The surface this nanobody covers on its target, a DUF6221 family protein from Aquipuribacter hungaricus, consists of a helix bearing both nonpolar and charged side chains, the loop leading into it, and nearby stretches from either end of the chain. All structures and binding effects described here are computed predictions, and experiments might show otherwise.

The target sequence is: MVQRGASLPEQAGPGMVPLDRFVAARLDEDPVTSARERAEAEVKRHLLAAHARTRPFTVHRAGYEFALRVVAGIWADHPDYDPTWRP

The starting nanobody is: QVQLAESGGGLVQPGGSLRLSCSASGGTFPIFYMGWYRQAPGKQRELVASIKMGGPVDTNYADSVKGRFTISRDNVEKRVYLEMNNLKPEDTAVYYCNAIDIFKKYWGQGTQVTVSS

Predicted starting complex, target first:
């Protein structure tokens, strides 16, 4: 059958996957086998948490959105990656 | 510096409709949010509607305009629109386009909307 689905957002519809959900999903999928890798993942999770604490439609949220765009570049090969996130 | 250009204001009767437009240009960082505020004489500037630029749509409306006003965007042109329906005298104000990047909020010069018989 058609290989369409494995790489697509599950039910994002015509819109795109939100940036913070993209990063969170990639972190959940990433294997963590060393203390260094665990520490790096925790840094990215702290950024996600800080983003979540900001109010939408503010300069503060915009700042964290920009930082998450930089982090998302780690997974630029992922089919859900949005090229407009590239800095 | 980001520059904002608004258009579409005017005089209408109660129950009428107007469509405001705003485009953003300049700046070295992306615009993350755009929207509209309004200010009536002697009153504080208040939010009307805001929309996230890029990614999935996310909007925020003042309670006083929900169901009557609709904000929309054109990400390619960095432009937003405000469709204003069922206008009331209390909607009379100067409407200001607004944009937000990582540094600050930016404001347009404003466009007058007057709702009067």
């Amino acid at each position: 059958m058609v290989q369409r689905g494995a790489s697509l957002p599950e039910q994002a519809g015509p819109g795109m996957v939100p940036l913070d959900r993209f990063v969170a999903a990639r972190l959940d999928e990433d294997p963590v086998t060393s203390a260094r890798e665990r520490a790096e993942a925790e840094v990215k999770r702290h950024l996600l948490a800080a983003h979540a604490r900001t109010r939408p439609f503010t300069v503060h949220r915009a700042g964290y959105e920009f930082a998450l765009r930089v982090v998302a570049g780690i997974w630029a090969d992922h089919p859900d990656y949005d090229p407009t996130w590239r800095p | 510096q980001v520059q904002l250009a608004e258009s579409g204001g005017g005089l209408v009767q109660p129950g009428g409709s107007l469509r405001l437009s705003c485009s953003a240009s300049g700046g070295t960082f992306p615009i993350f949010y755009m929207g509209w505020y309004r200010q009536a004489p002697g009153k504080q500037r208040e939010l009307v509607a805001s929309i996230k630029m890029g990614g999935p749509v996310d909007t925020n409306y003042a309670d006083s305009v929900k169901g009557r006003f609709t904000i929309s965007r054109d990400n390619v042109e960095k432009r937003v629109y405000l469709e204003m329906n069922n206008l009331k005298p209390e909607d009379t104000a100067v409407y200001y386009c607004n944009a937000i990047d990582i540094f600050k909020k930016y404001w347009g010069q404003g466009t007058q909307v007057t709702v009067s018989s």

Residues are numbered sequentially along each chain, not by an antibody scheme. At the outset, the binder's CDR1 and CDR3 lie against the helix around target A62 and F66, while CDR2 meets target P18, F57 and E65. Each round mutates the baseline, meaning the best design so far.

Round 1 makes the CDR2 mutation P56N, which is favored by the calculation and enters the baseline. The proline rests against target V17 and P18, whereas the asparagine keeps only P18. The contacts do not explain the gain, though release from proline's backbone constraint may help the loop settle.

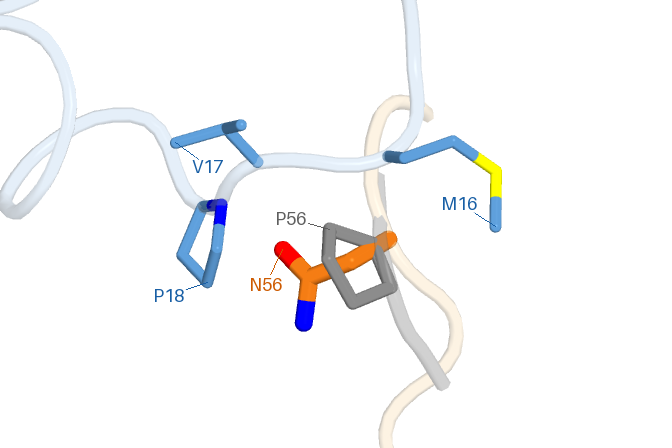
P56N near target M16, V17 and P18, with the old side chain in gray, the new one in orange and target residues in blue. Throughout, dashed lines are the polar contacts of just the one model drawn; the text follows the consensus of the predictions, so the two can differ.

In round 2 the mutation is S50M, also in CDR2. The calculation favors it, and it is carried forward. Both side chains touch target F57, but the long, flexible methionine probably covers the aromatic ring better than a small polar serine can. The gain comes even though binder Y33 loses its hydrogen bond to the target F57 backbone.

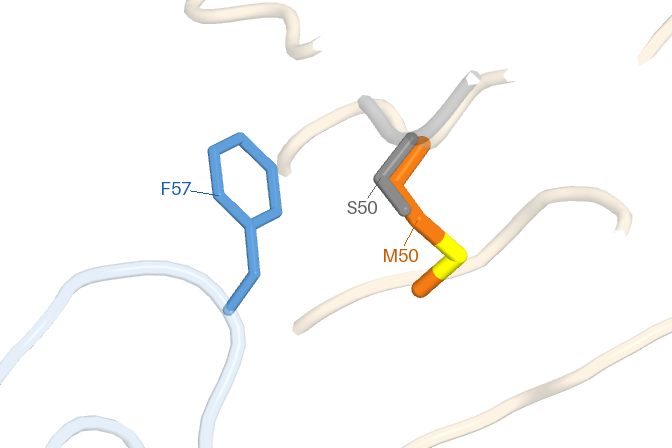
S50M beside target F57.

Round 3 tries F32I in CDR1, and the result is favored, giving a new baseline. Phenylalanine spans target A62, E65, F66 and R69, while isoleucine confines itself to A62 and E65. Binder Y33 regains its hydrogen bond, and binder I102 leaves target A62. A more compact hydrophobic residue may seat better against the helix.

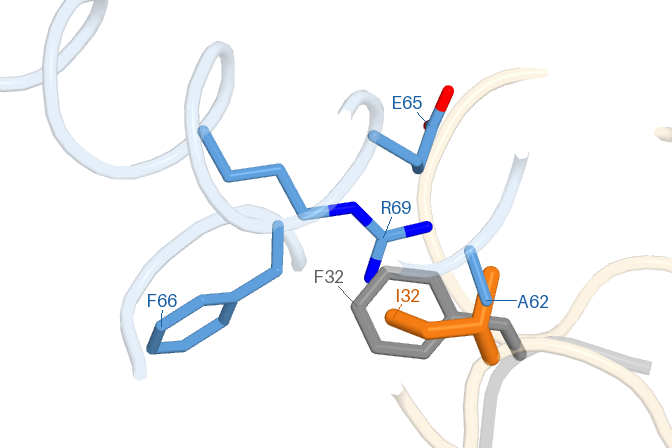
F32I with target A62, E65, F66 and R69.

I32T, in round 4, is strongly disfavored by the calculation, so isoleucine stays. Threonine still meets target A62 and E65, but the backbone of binder M53 loses a hydrogen bond to target R69. The position seems to need more nonpolar surface than threonine offers, with less bulk than phenylalanine brings.

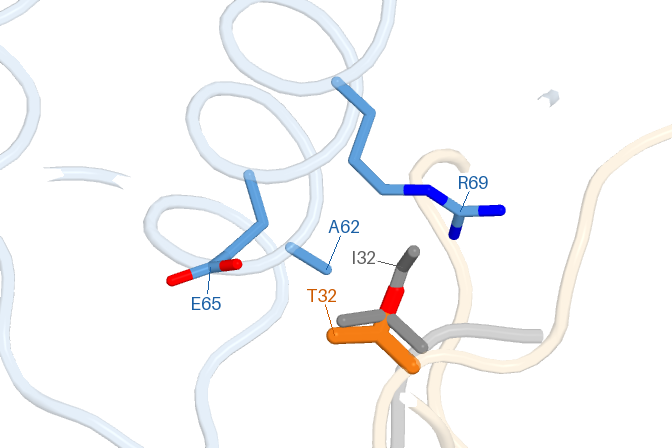
I32T with target A62, E65 and R69.

Round 5 introduces Y33F in CDR1. The calculation is essentially indifferent, and the baseline keeps tyrosine. Phenylalanine preserves the ring contacts with target F57, R61 and A62 but lacks the hydroxyl that bonds to the F57 backbone. Binder D58 also loses touch with target F57. The hydrogen bond therefore appears to contribute little.

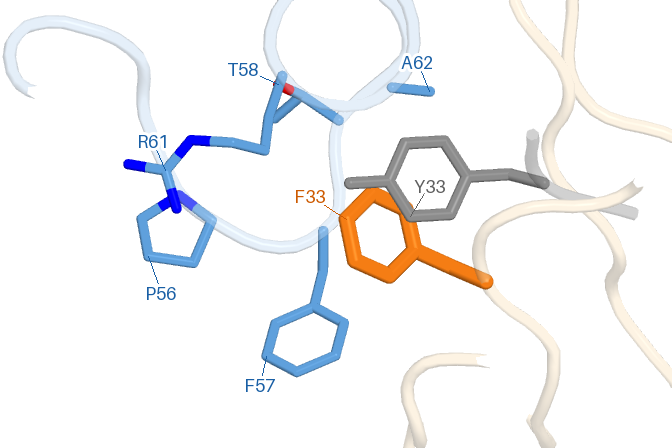
Y33F among target F57, R61 and A62.

Round 6 combines I100S+K104F in CDR3, a pair that is strongly disfavored and discarded. Binder I100 lies against target V59, which binder K104 only grazes, and neither replacement holds a steady contact. Binder Y33 also comes away from target R61. Lost hydrophobic contact at position 100 is a plausible cause, but the two effects cannot be separated.

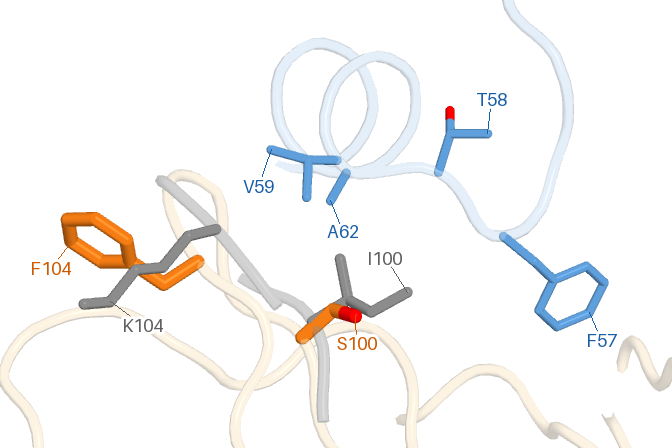
I100S+K104F near target F57, T58, V59 and A62.

With P30E in CDR1, round 7 yields a design that the calculation heavily disfavors, and proline remains. Its contact with target F66 is exchanged for a salt bridge to target R69. Meanwhile binder F29 leaves target F66, binder I32 leaves target E65, and the binder's Y33 hydrogen bond breaks. A new charge pair apparently cannot repay disturbed packing along the loop.

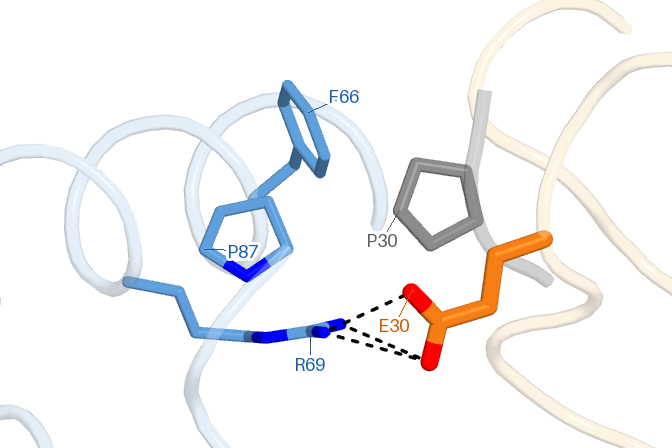
P30E with target F66, R69 and P87.

Round 8 tests D58T in CDR2, which is neither favored nor disfavored and is not adopted. Threonine sits against target F57 as aspartate does, suggesting that the negative charge is unnecessary. Binder Y33 loses its hydrogen bond, again at no evident cost.

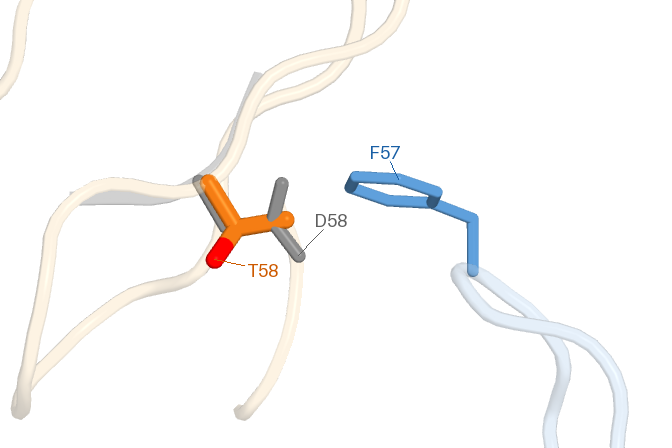
D58T beside target F57.

D58G follows in round 9 and is disfavored by the calculation, leaving aspartate in place. Glycine makes only glancing contact with target F57. Taken with the threonine result, this suggests that a side chain is useful here, either to cover the ring or to limit the backbone's freedom.

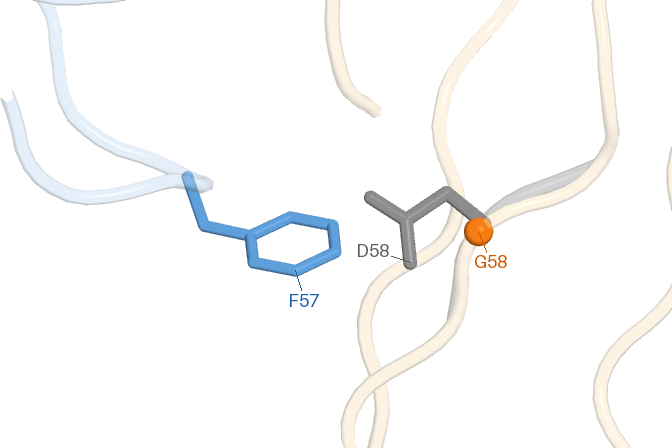
D58G beside target F57.

Round 10 applies G55V+T59R in CDR2. The calculation strongly disfavors the pair, and the baseline stands. Beforehand, the backbone of binder G55 hydrogen-bonds to target T84, and binder T59 brushes target F57. Afterward the nanobody cannot be placed reliably on the target, so there are no new contacts to interpret, and this round cannot apportion the blame.

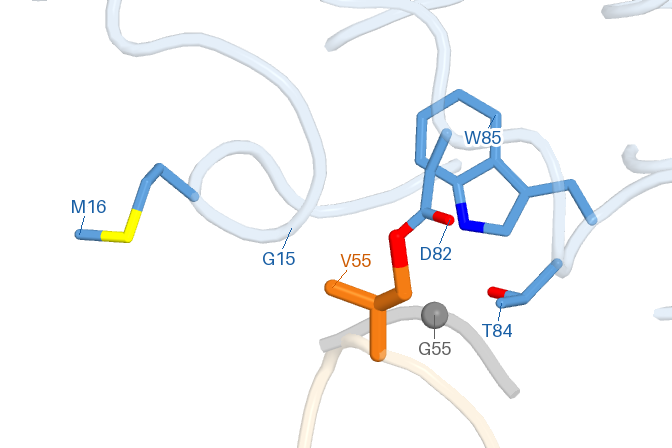
G55V, one mutation of the pair, near target M16, D82, T84 and W85.

In round 11, Y33I is strongly disfavored and set aside. Tyrosine lies against target F57, R61 and A62, but the isoleucine variant has no dependable predicted binding geometry. Since phenylalanine is tolerated, the likely requirement is a flat aromatic ring, whose reach and shape a branched aliphatic chain cannot reproduce.

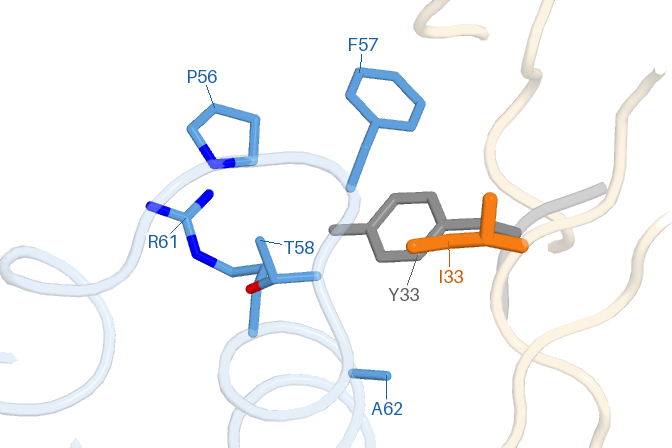
Y33I among target F57, R61 and A62.

Round 12 makes N56D, about which the calculation is neutral, so asparagine is retained. The two residues are similar in shape, and both touch target P18. Charge seems to matter little here, consistent with the idea that the earlier gain comes from removing proline.

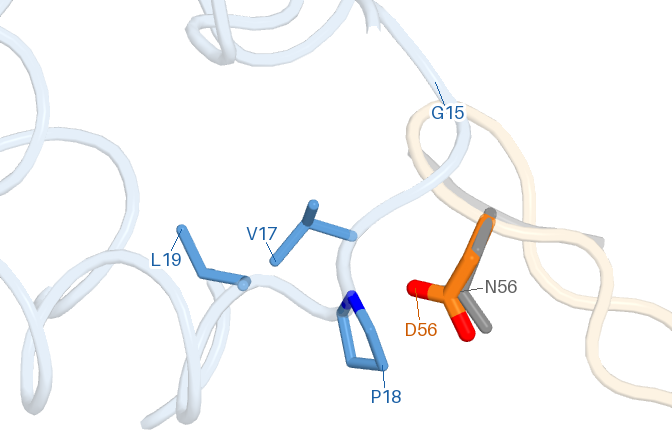
N56D near target V17, P18 and L19.

The mutation in round 13 is K52E in CDR2, which the calculation sharply disfavors, so it is dropped. Lysine forms a salt bridge with target E65, whereas glutamate puts a negative charge beside it. Glutamate does pair with target R69, and binder N56 gains packing and a hydrogen bond with target M16, although binder Y33 loses its own bond. Trading attraction to target E65 for repulsion probably outweighs these additions.

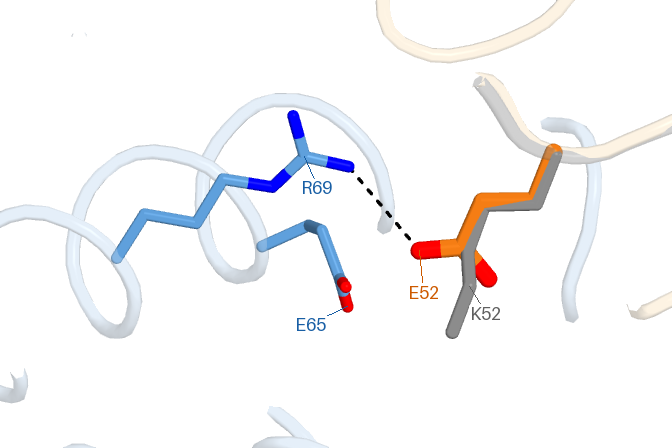
K52E with target E65 and R69.

Round 14 brings K52R+I102M, in CDR2 and CDR3. This combination is favored by the calculation, and both mutations join the baseline. Arginine maintains the salt bridge to target E65, despite approaching the positive target R69. Methionine keeps isoleucine's contact with target F66 and gives up target G63. The contacts offer no clear reason for the improvement, and neither mutation can be credited alone.

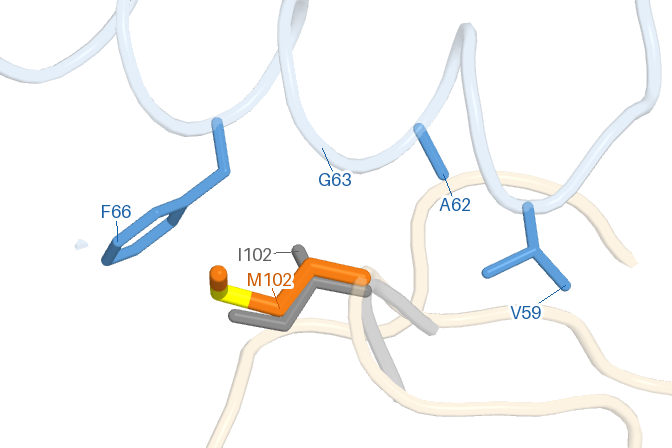
I102M, one mutation of the pair, near target V59, A62, G63 and F66.

R52P, in round 15, is strongly disfavored, and arginine stays. Proline touches target F57, as binder I100 now does, but the salt bridge to target E65 is gone. Binder N56 and D58 part from target P18 and F57, respectively, and the binder's Y33 hydrogen bond disappears. Both the missing charge and a distorted CDR2 backbone may contribute.

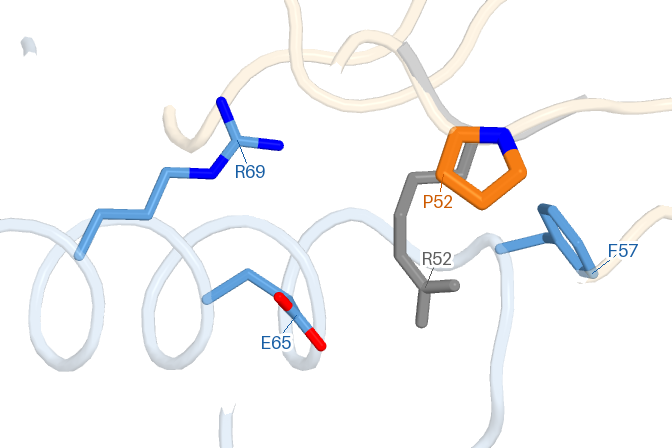
R52P with target F57, E65 and R69.

Round 16 examines G55N. The calculation disfavors it by a wide margin, and glycine is kept. The backbone hydrogen bond to target T84 gives way to faint contacts with target M16, T84 and W85. Binder R52 is no longer close to target R69, but any relief is insufficient. The loop may depend on glycine's small size or unusual backbone angles.

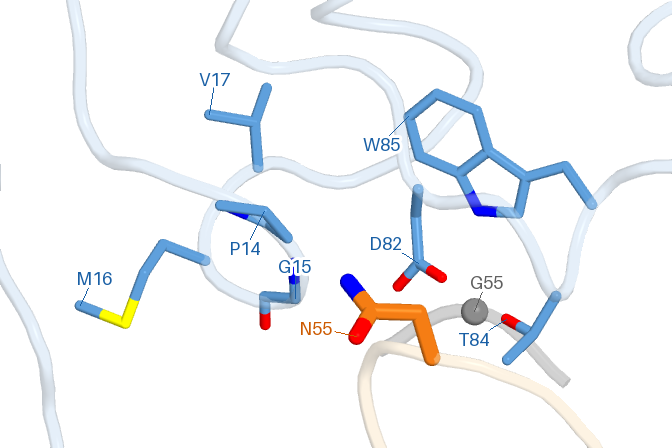
G55N near target M16, T84 and W85.

Round 17 takes G55V alone, and it is strongly disfavored, leaving the baseline unchanged. Valine lies against target W85 in place of glycine's bond to target T84. Binder P30 reaches target P87, and binder G54 and N56 form hydrogen bonds to target T84 and G15, respectively. However, target R69 is no longer near binder R52 and loses its bond to the binder M53 backbone. A side chain at position 55 seems to force a poorer arrangement despite the added contacts, which could also account for round 10.

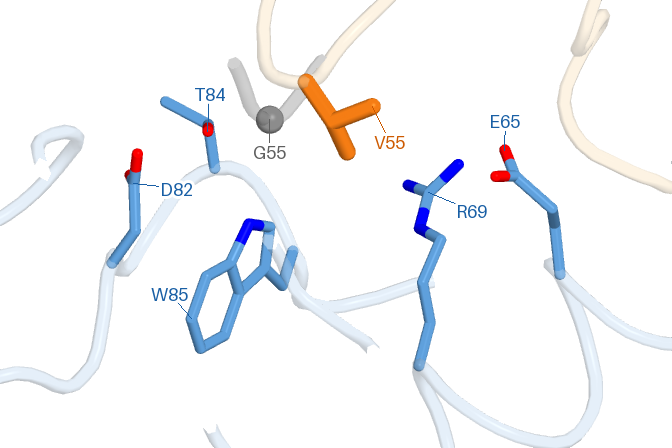
G55V with target R69, T84 and W85.

The best design overall is that of round 14, carrying F32I+S50M+K52R+P56N+I102M. The calculation strongly favors it over the starting nanobody, and its interface is predicted with confidence.

Its sequence is: QVQLAESGGGLVQPGGSLRLSCSASGGTFPIIYMGWYRQAPGKQRELVAMIRMGGNVDTNYADSVKGRFTISRDNVEKRVYLEMNNLKPEDTAVYYCNAIDMFKKYWGQGTQVTVSS

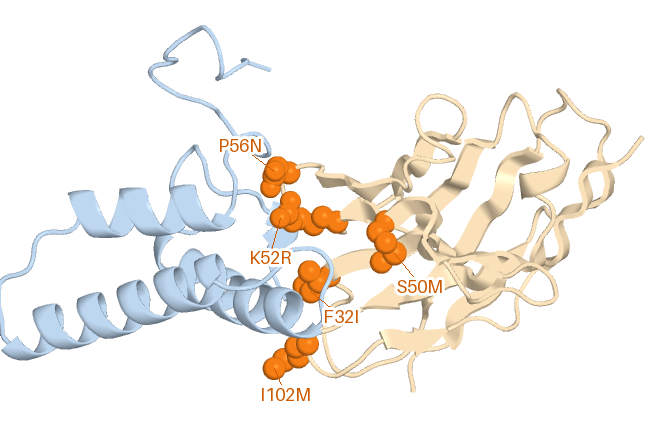
The whole final complex, with the target in pale blue, the binder in pale orange and side chains that differ from the start as orange spheres.

Against this target, the predictions favor a binder that covers the exposed nonpolar residues of the helix and its preceding loop. Around target F57, they prefer an aromatic ring at binder position 33, with the hydroxyl optional, methionine over serine at 50, and aspartate or threonine over glycine at 58. Along the helix, they favor a medium-sized hydrophobic residue at binder position 32, facing target A62. The best design also sets binder P30 and M102 against target F66 and binder I100 against target V59, although positions 100 and 102 are tested only in pairs. In CDR2, the preferences are a positive residue at 52 to pair with target E65, glycine at 55 beside target T84, and asparagine or aspartate in place of proline at 56.

The changes to avoid, by the same predictions, are polar replacements at the binder's hydrophobic contacts, loss of the ring at 33, an acidic residue or proline at 52, and a side chain at 55. New salt bridges or hydrogen bonds do not improve predicted binding in these rounds when they come at the expense of those features.